# Side-chain swaps in a minibinder for phloem filament protein

The target is phloem filament protein from Benincaseae, possibly a single domain of it.

Target sequence: MSSLPSICSKRWIKFPNVLIPCLQAIAEHGIEEFKKKHEVSLIYKNVVEGWYKELDDHGNTIRYRLHIQAYDCIRRLLKFEAVLLQQHAQNNEKSTITLESFEQIISYL

Starting binder sequence: NNGKIPTPAERDEILDIMAELVFLIKMVKRWGISKVAKNPKNAKEYKKIKKGLDKLKKRIRRLMKTGILSKKTKKQLKKELLKLAFMVAALN

Folding the sequences together gives this model.
Amino acid sequence: MSSLPSICSKRWIKFPNVLIPCLQAIAEHGIEEFKKKHEVSLIYKNVVEGWYKELDDHGNTIRYRLHIQAYDCIRRLLKFEAVLLQQHAQNNEKSTITLESFEQIISYL
Amino acid sequence: NNGKIPTPAERDEILDIMAELVFLIKMVKRWGISKVAKNPKNAKEYKKIKKGLDKLKKRIRRLMKTGILSKKTKKQLKKELLKLAFMVAALN
Repeated sequence: MSSLPSICSKRWIKFPNVLIPCLQAIAEHGIEEFKKKHEVSLIYKNVVEGWYKELDDHGNTIRYRLHIQAYDCIRRLLKFEAVLLQQHAQNNEKSTITLESFEQIISYL
Repeated sequence: NNGKIPTPAERDEILDIMAELVFLIKMVKRWGISKVAKNPKNAKEYKKIKKGLDKLKKRIRRLMKTGILSKKTKKQLKKELLKLAFMVAALN
């Protein structure tokens, strides 16, 4: 039973539930990386939408595209798109999460 | 659909939702494994959570064979998955 039809994993697949705590943890990591690199003050709020793409057949490399809400230093609620790469090391089950892009979404202008 | 057996297109959509739920179970399992690797004291509690995740996966796979997913059952599956994910989050 190892071959469920997961071939759609090669394209962006929308999460049916973004409230899963592990997605929250991935999003928080992405914001913390962005804050650190750019020396900005953002306060994470939540993930509102997300997609994933499996990049190998073993599920060891996964790319996430997350729409994230955060407050800035003057308490404006902003929305961002974060793209993150998760890579699992087979030998010790550790994973690394790398922020690949982080861009503000401006939907009302 | 007129409240009858799902069309082939509706069946494919249901199977996609269920495959996505199975992927989420895999994510929660990997997160739990990572917590056990960081703190081996979590192993006993994670084993209990893993049993719950495996049971949920088996139920989803059974439903995939039928291709029928009611709104009530979908909500139940998501709720149980979220419960198990929070139990992993609570591991030290």

All structures and outcomes here are computed, with each swap's effect inferred from a predicted interface rather than measured.

## 1. L24M

Binder L24 sits in helix 1. Its contacts are unknown because the starting design, our first reference, has no reliable placement on the target. Is L24M predicted to enhance affinity, reduce it or be neutral?

Prediction: Affinity-reducing. Methionine offers a longer, more flexible hydrophobic chain, but the placement stays uncertain, so no contact explains the loss. The reference is unchanged.

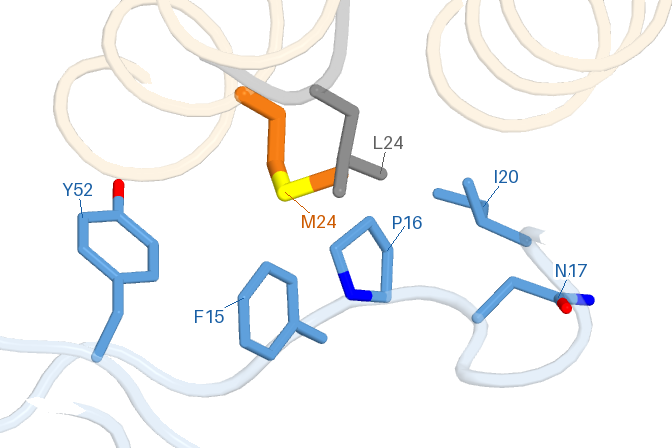
Binder swap L24M, with the old side chain in gray, the new one in orange, and target F15, P16, N17, I20 and Y52 in blue. Each close-up shows one of several predicted models, with close polar atoms joined by dashes; some don't hold up in repeat predictions, and the text doesn't count them.

## 2. L24I

Isoleucine at the same binder position moves the side chain's branch closer to the backbone. Relative to the reference, is L24I expected to bind more tightly or more loosely?

Prediction: More loosely, so L24 stays. There is still no dependable pose. Isoleucine's lower preference for helices might contribute, though that would not explain the methionine result.

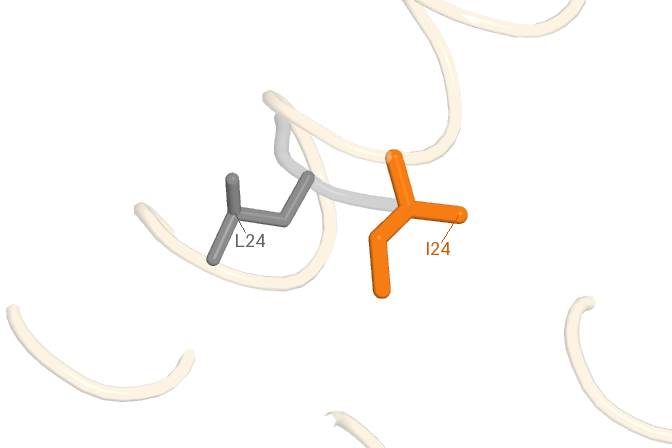
Binder swap L24I, with the old binder laid onto the new pose and no target residue near enough to draw.

## 3. A89L

Imagine a binder that differs from the reference only by A89L, which enlarges a small helix 3 residue with no established contacts. How would its predicted affinity compare?

Prediction: Lower than the reference. The extra hydrophobic bulk does not settle the binder on the target, and the cause of the drop is unclear. A89 is kept.

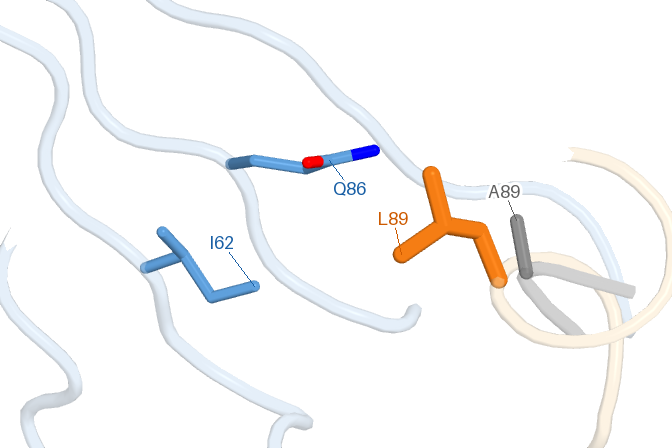
Binder swap A89L near target I62 and Q86, with the old binder laid onto the new pose.

## 4. F23L

F23L trades an aromatic ring in binder helix 1, its partners unknown, for a smaller aliphatic group. Should we expect this swap to be affinity-enhancing, affinity-reducing or neutral?

Prediction: Affinity-reducing. The ring may offer useful packing surface, but without a trustworthy pose for either design, that is only a guess. F23 remains.

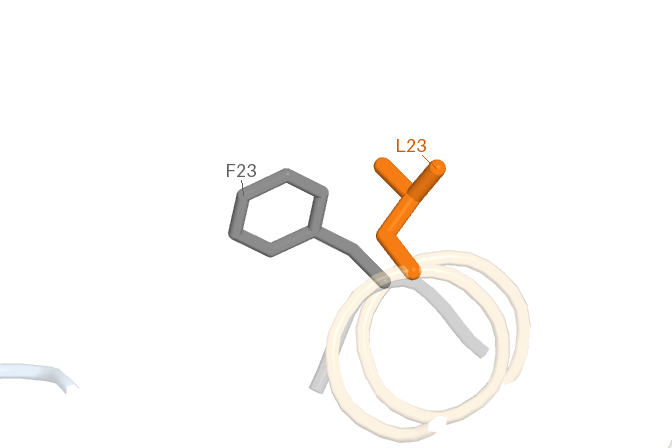
Binder swap F23L, with the old binder overlaid on the new pose and no target residue within drawing range.

## 5. M27L

Binder M27, one turn further along helix 1, also has no assignable contacts. Does the shorter, branched side chain of M27L make for a tighter or a looser binder in the model?

Prediction: Looser, and M27 stays. Methionine's reach or flexibility could matter here, although the variant's placement is too uncertain to say.

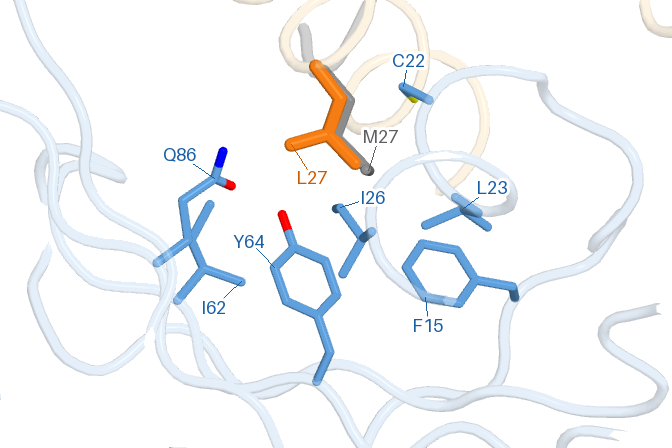
Binder swap M27L with target F15, C22, L23, I26, I62, Y64 and Q86.

## 6. L81Y

Suppose the only change is L81Y, which puts a hydroxyl-bearing ring on binder helix 3 in place of a leucine with unresolved contacts. How would the computed affinity compare?

Prediction: Lower than the reference. No convincing pose emerges to explain why, and the starting design remains the reference.

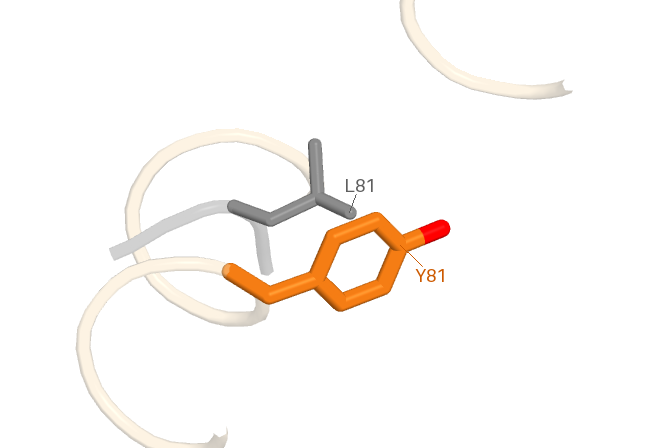
Binder swap L81Y, with the old binder superimposed on the new pose and no target residue close enough to show.

## 7. K78I

K78I replaces a positively charged lysine in binder helix 3, again without known partners, with a compact hydrophobic residue. Is the expected effect on affinity enhancing, reducing or neutral?

Prediction: Strongly affinity-enhancing. The binder now takes a well-defined pose, with its I78 against target N17. A plausible reason is that isoleucine can rest on this target loop without the cost of pulling a charge out of water. The K78I variant becomes the reference.

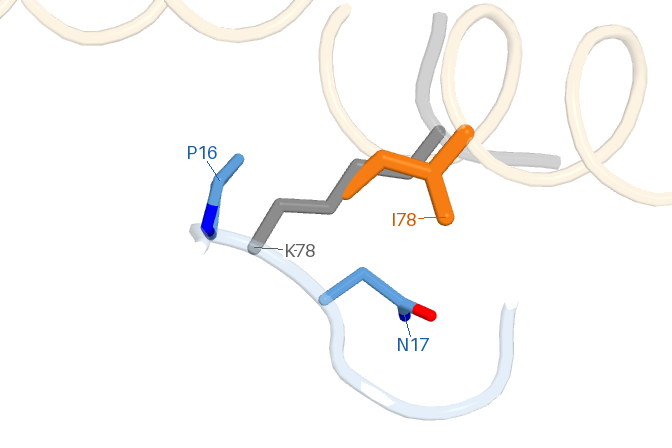
Binder swap K78I beside target P16 and N17.

## 8. M27Y

In the new reference, binder M27 nestles against target F15, C22 and Y64. With a tyrosine there, is M27Y modelled as a tighter or a looser binder?

Prediction: Much looser. The binder loses its defined pose, and M27 is retained. Since leucine also fared worse in the starting design, this largely hydrophobic site may prefer a slender, flexible chain to a branched or rigid one.

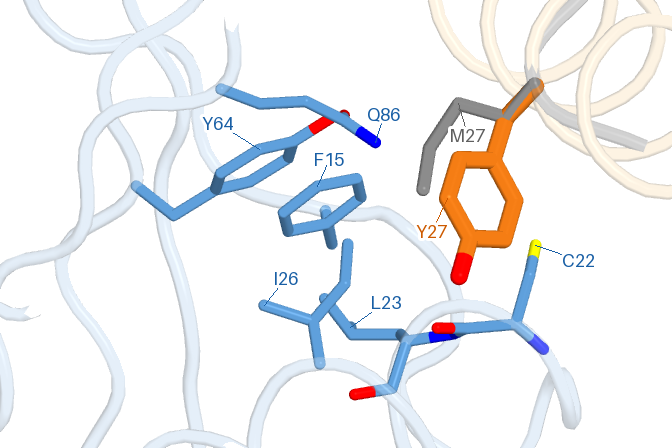
Binder swap M27Y laid onto the earlier design's pose, among target F15, C22, L23, I26, Y64 and Q86.

## 9. K26H

Binder K26, in helix 1, only grazes target E54, H58 and G59. Picture the reference with K26H as its sole change: what happens to the predicted affinity?

Prediction: It is far lower, and the binder can no longer be placed reliably. Such light contacts hardly explain so large a drop. Lysine's positive charge may complement target E54 in a way that the shorter, mostly neutral histidine cannot. K26 stays.

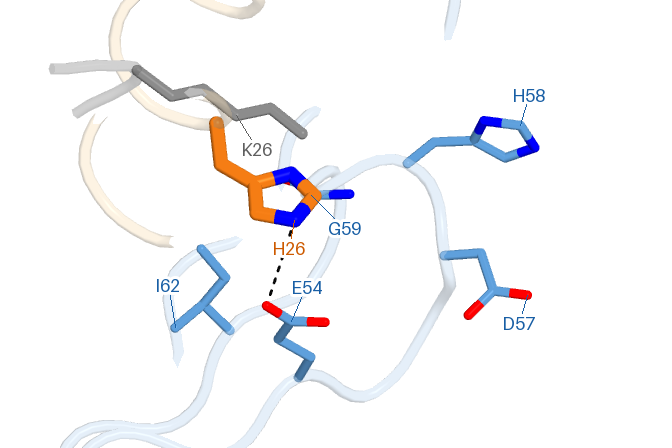
Binder swap K26H with target E54, D57, H58, G59 and I62.

## 10. L24H

Binder L24 now lies against target F15, P16 and I20. L24H puts a polar ring in its place. Would you expect the swap to enhance affinity, reduce it or leave it alone?

Prediction: Sharply affinity-reducing. The pose becomes uncertain, and the swap is dropped. These nonpolar target side chains probably give histidine's nitrogens nothing to replace their hydrogen bonds with water.

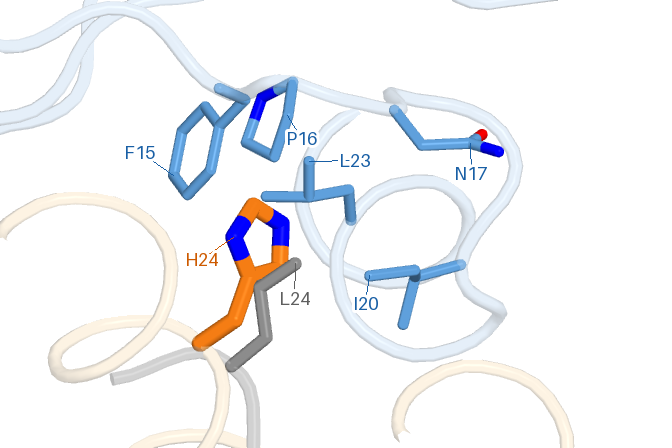
Binder swap L24H with target F15, P16, N17, I20 and L23.

## 11. L24M

The swap from trial 1 returns, this time in a binder carrying I78, where L24 contacts target F15, P16 and I20. Relative to this reference, is L24M predicted to be tighter or looser?

Prediction: Much tighter. Binder M24 keeps leucine's partners and also reaches target N17. Elsewhere, binder M27 picks up target L23, and binder L82 meets target N17.

Methionine's longer chain seems to fit this loop more closely while staying nonpolar. The same swap hurt the starting design, so its benefit depends on K78I, perhaps because the binder must first be seated. The reference now carries both swaps.

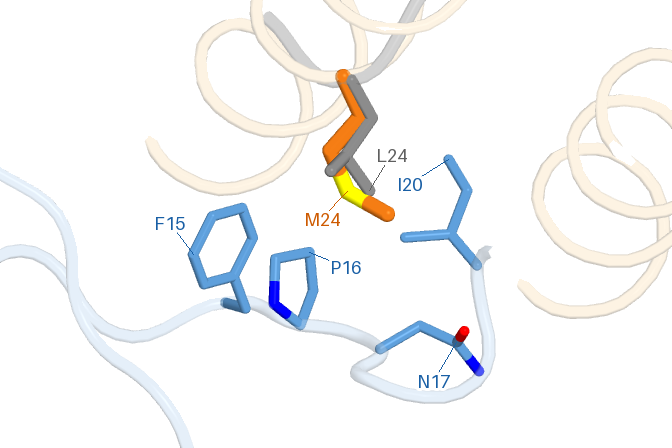
Binder swap L24M against target F15, P16, N17 and I20.

## 12. R30T

From helix 1, binder R30 hydrogen-bonds to the target's G59 backbone, N60 and N92, and leans on target H88 and N92. If R30T were the only difference from the reference, how would the modelled affinity compare?

Prediction: Far lower. Binder T30 makes no lasting contact with the target. Nearby, binder I33 loses its packing with target N92 and E93, and binder S34 loses its hydrogen bond to the target's E93 backbone.

Threonine is probably too short to bridge these target loops as arginine does, and the neighbouring contacts appear to depend on that bridge. R30 is kept.

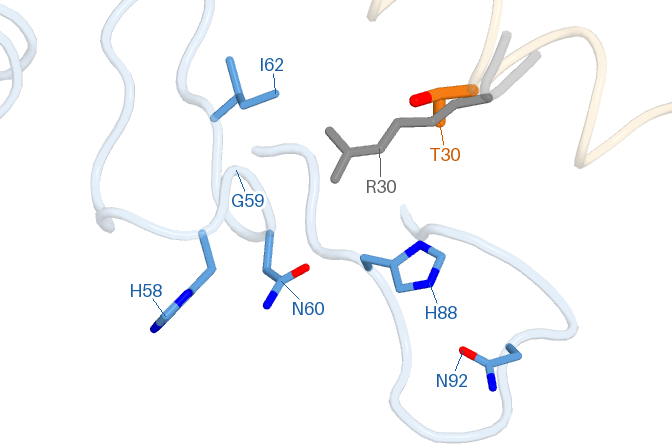
Binder swap R30T with target H58, G59, N60, I62, H88 and N92.

## 13. F23Q

The ring of binder F23 rests among target F15, Y52, E54 and I62. F23Q exchanges it for a polar amide. Is the computed effect affinity-enhancing, affinity-reducing or neutral?

Prediction: Strongly affinity-reducing. No clear pose survives, and F23 stays. Together with leucine's poorer showing in the starting design, this suggests that the patch favors a broad aromatic face, and that being hydrophobic may not be enough.

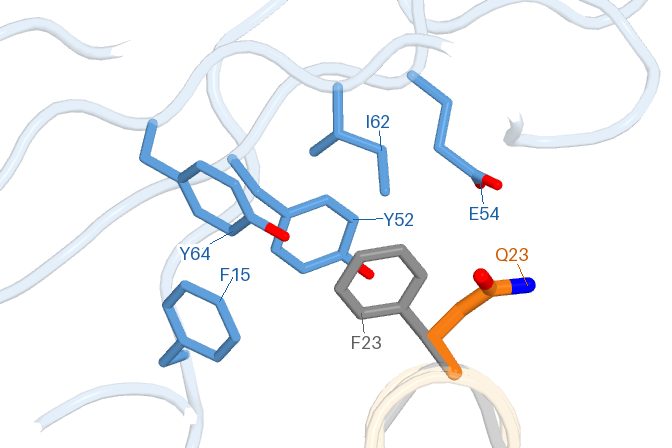
Binder swap F23Q laid onto the earlier design's pose, with target F15, Y52, E54, I62 and Y64.

## 14. E20A

Binder E20, in helix 1, presses against target I13 and P16. E20A trims its side chain to a methyl group. Should the variant be tighter or looser than the reference in the model?

Prediction: Tighter. Binder A20 touches only target P16, but binder I17 and I78 now reach that proline too, and binder F23 gains target Y64.

Removing a charge from a nonpolar surface may let the helices settle closer, and alanine's preference for helices could also help. E20A joins K78I and L24M in the reference.

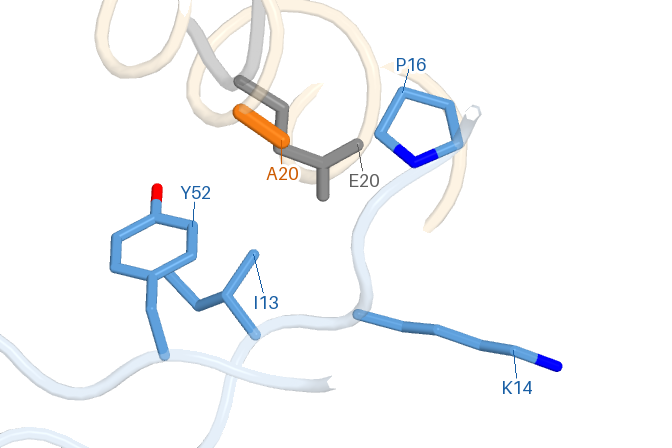
Binder swap E20A near target I13, K14, P16 and Y52.

## 15. W31E

Binder W31, in helix 1, covers P21 and C22 on a target helix. Imagine changing only this large aromatic residue to a charged one, with W31E. How would the expected affinity compare?

Prediction: Comparable, roughly unchanged. Binder E31 just brushes target C22. Binder M27 gains contact with target I20, while binder V28 and L81 lose it, and binder I78 leaves target P16.

The contacts do not readily explain so little change, though an edge position could let glutamate stay in water. The reference keeps W31.

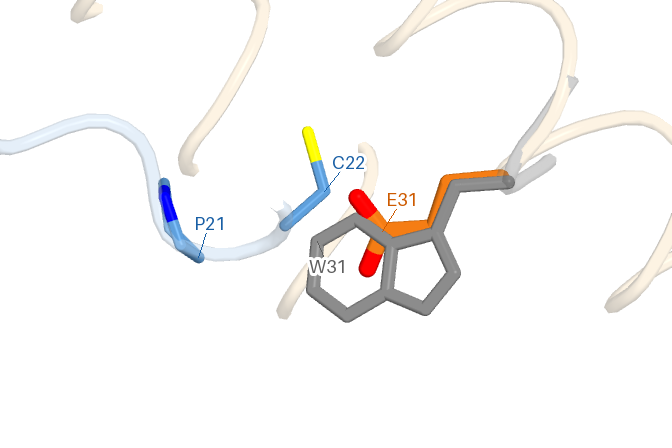
Binder swap W31E beside target P21 and C22.

## 16. I14N

Binder I14 lies early in helix 1 and has no consistent contact with the target. Is the polar swap I14N predicted to enhance affinity, reduce it or be neutral?

Prediction: Neutral. Binder N14 does not engage the target either, so the position probably lies outside the interface. The swap is not carried forward.

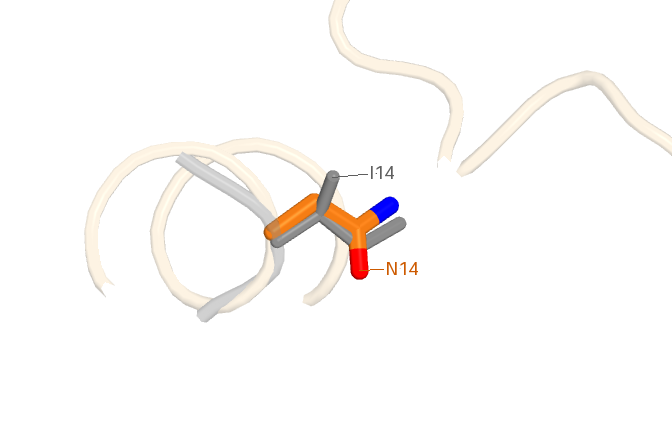
Binder swap I14N, with no target residue near enough to appear.

## The resulting design

The best design in the series combines E20A, L24M and K78I. It has a confidently modelled interface and is predicted to bind far more tightly than the starting design.

Final binder sequence: NNGKIPTPAERDEILDIMAALVFMIKMVKRWGISKVAKNPKNAKEYKKIKKGLDKLKKRIRRLMKTGILSKKTKKQLIKELLKLAFMVAALN

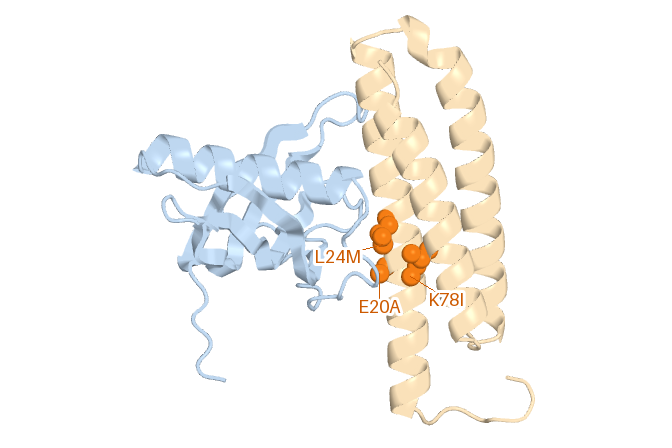
The whole final complex, with the target in pale blue, the binder in pale orange, and the side chains changed by E20A, L24M and K78I as orange spheres.

## What this target wants from a binder

The predictions favor nonpolar side chains around the target's loop from F15 to I20. On the binder, that means isoleucine at 78, a small alanine at 20 and, once I78 is present, methionine at 24. Binder I17, L21, V28, L81 and L82 add to this packing, while binder A85, F86 and A89 meet target P21.

Along binder helix 1, the models favor an aromatic ring at 23 and a flexible methionine at 27, both touching target F15 and Y64. They also favor long, positively charged residues beside that patch: binder K26, which forms a salt bridge with target E54 in the final design, and binder R30, which links target G59, N60 and N92. Binder positions 14 and 31 each tolerate the one polar swap tried.

The predictions argue against charge at binder positions 20 and 78, polar residues at 23 and 24, branched or aromatic replacements at 27, and shorter, uncharged side chains at 26 and 30.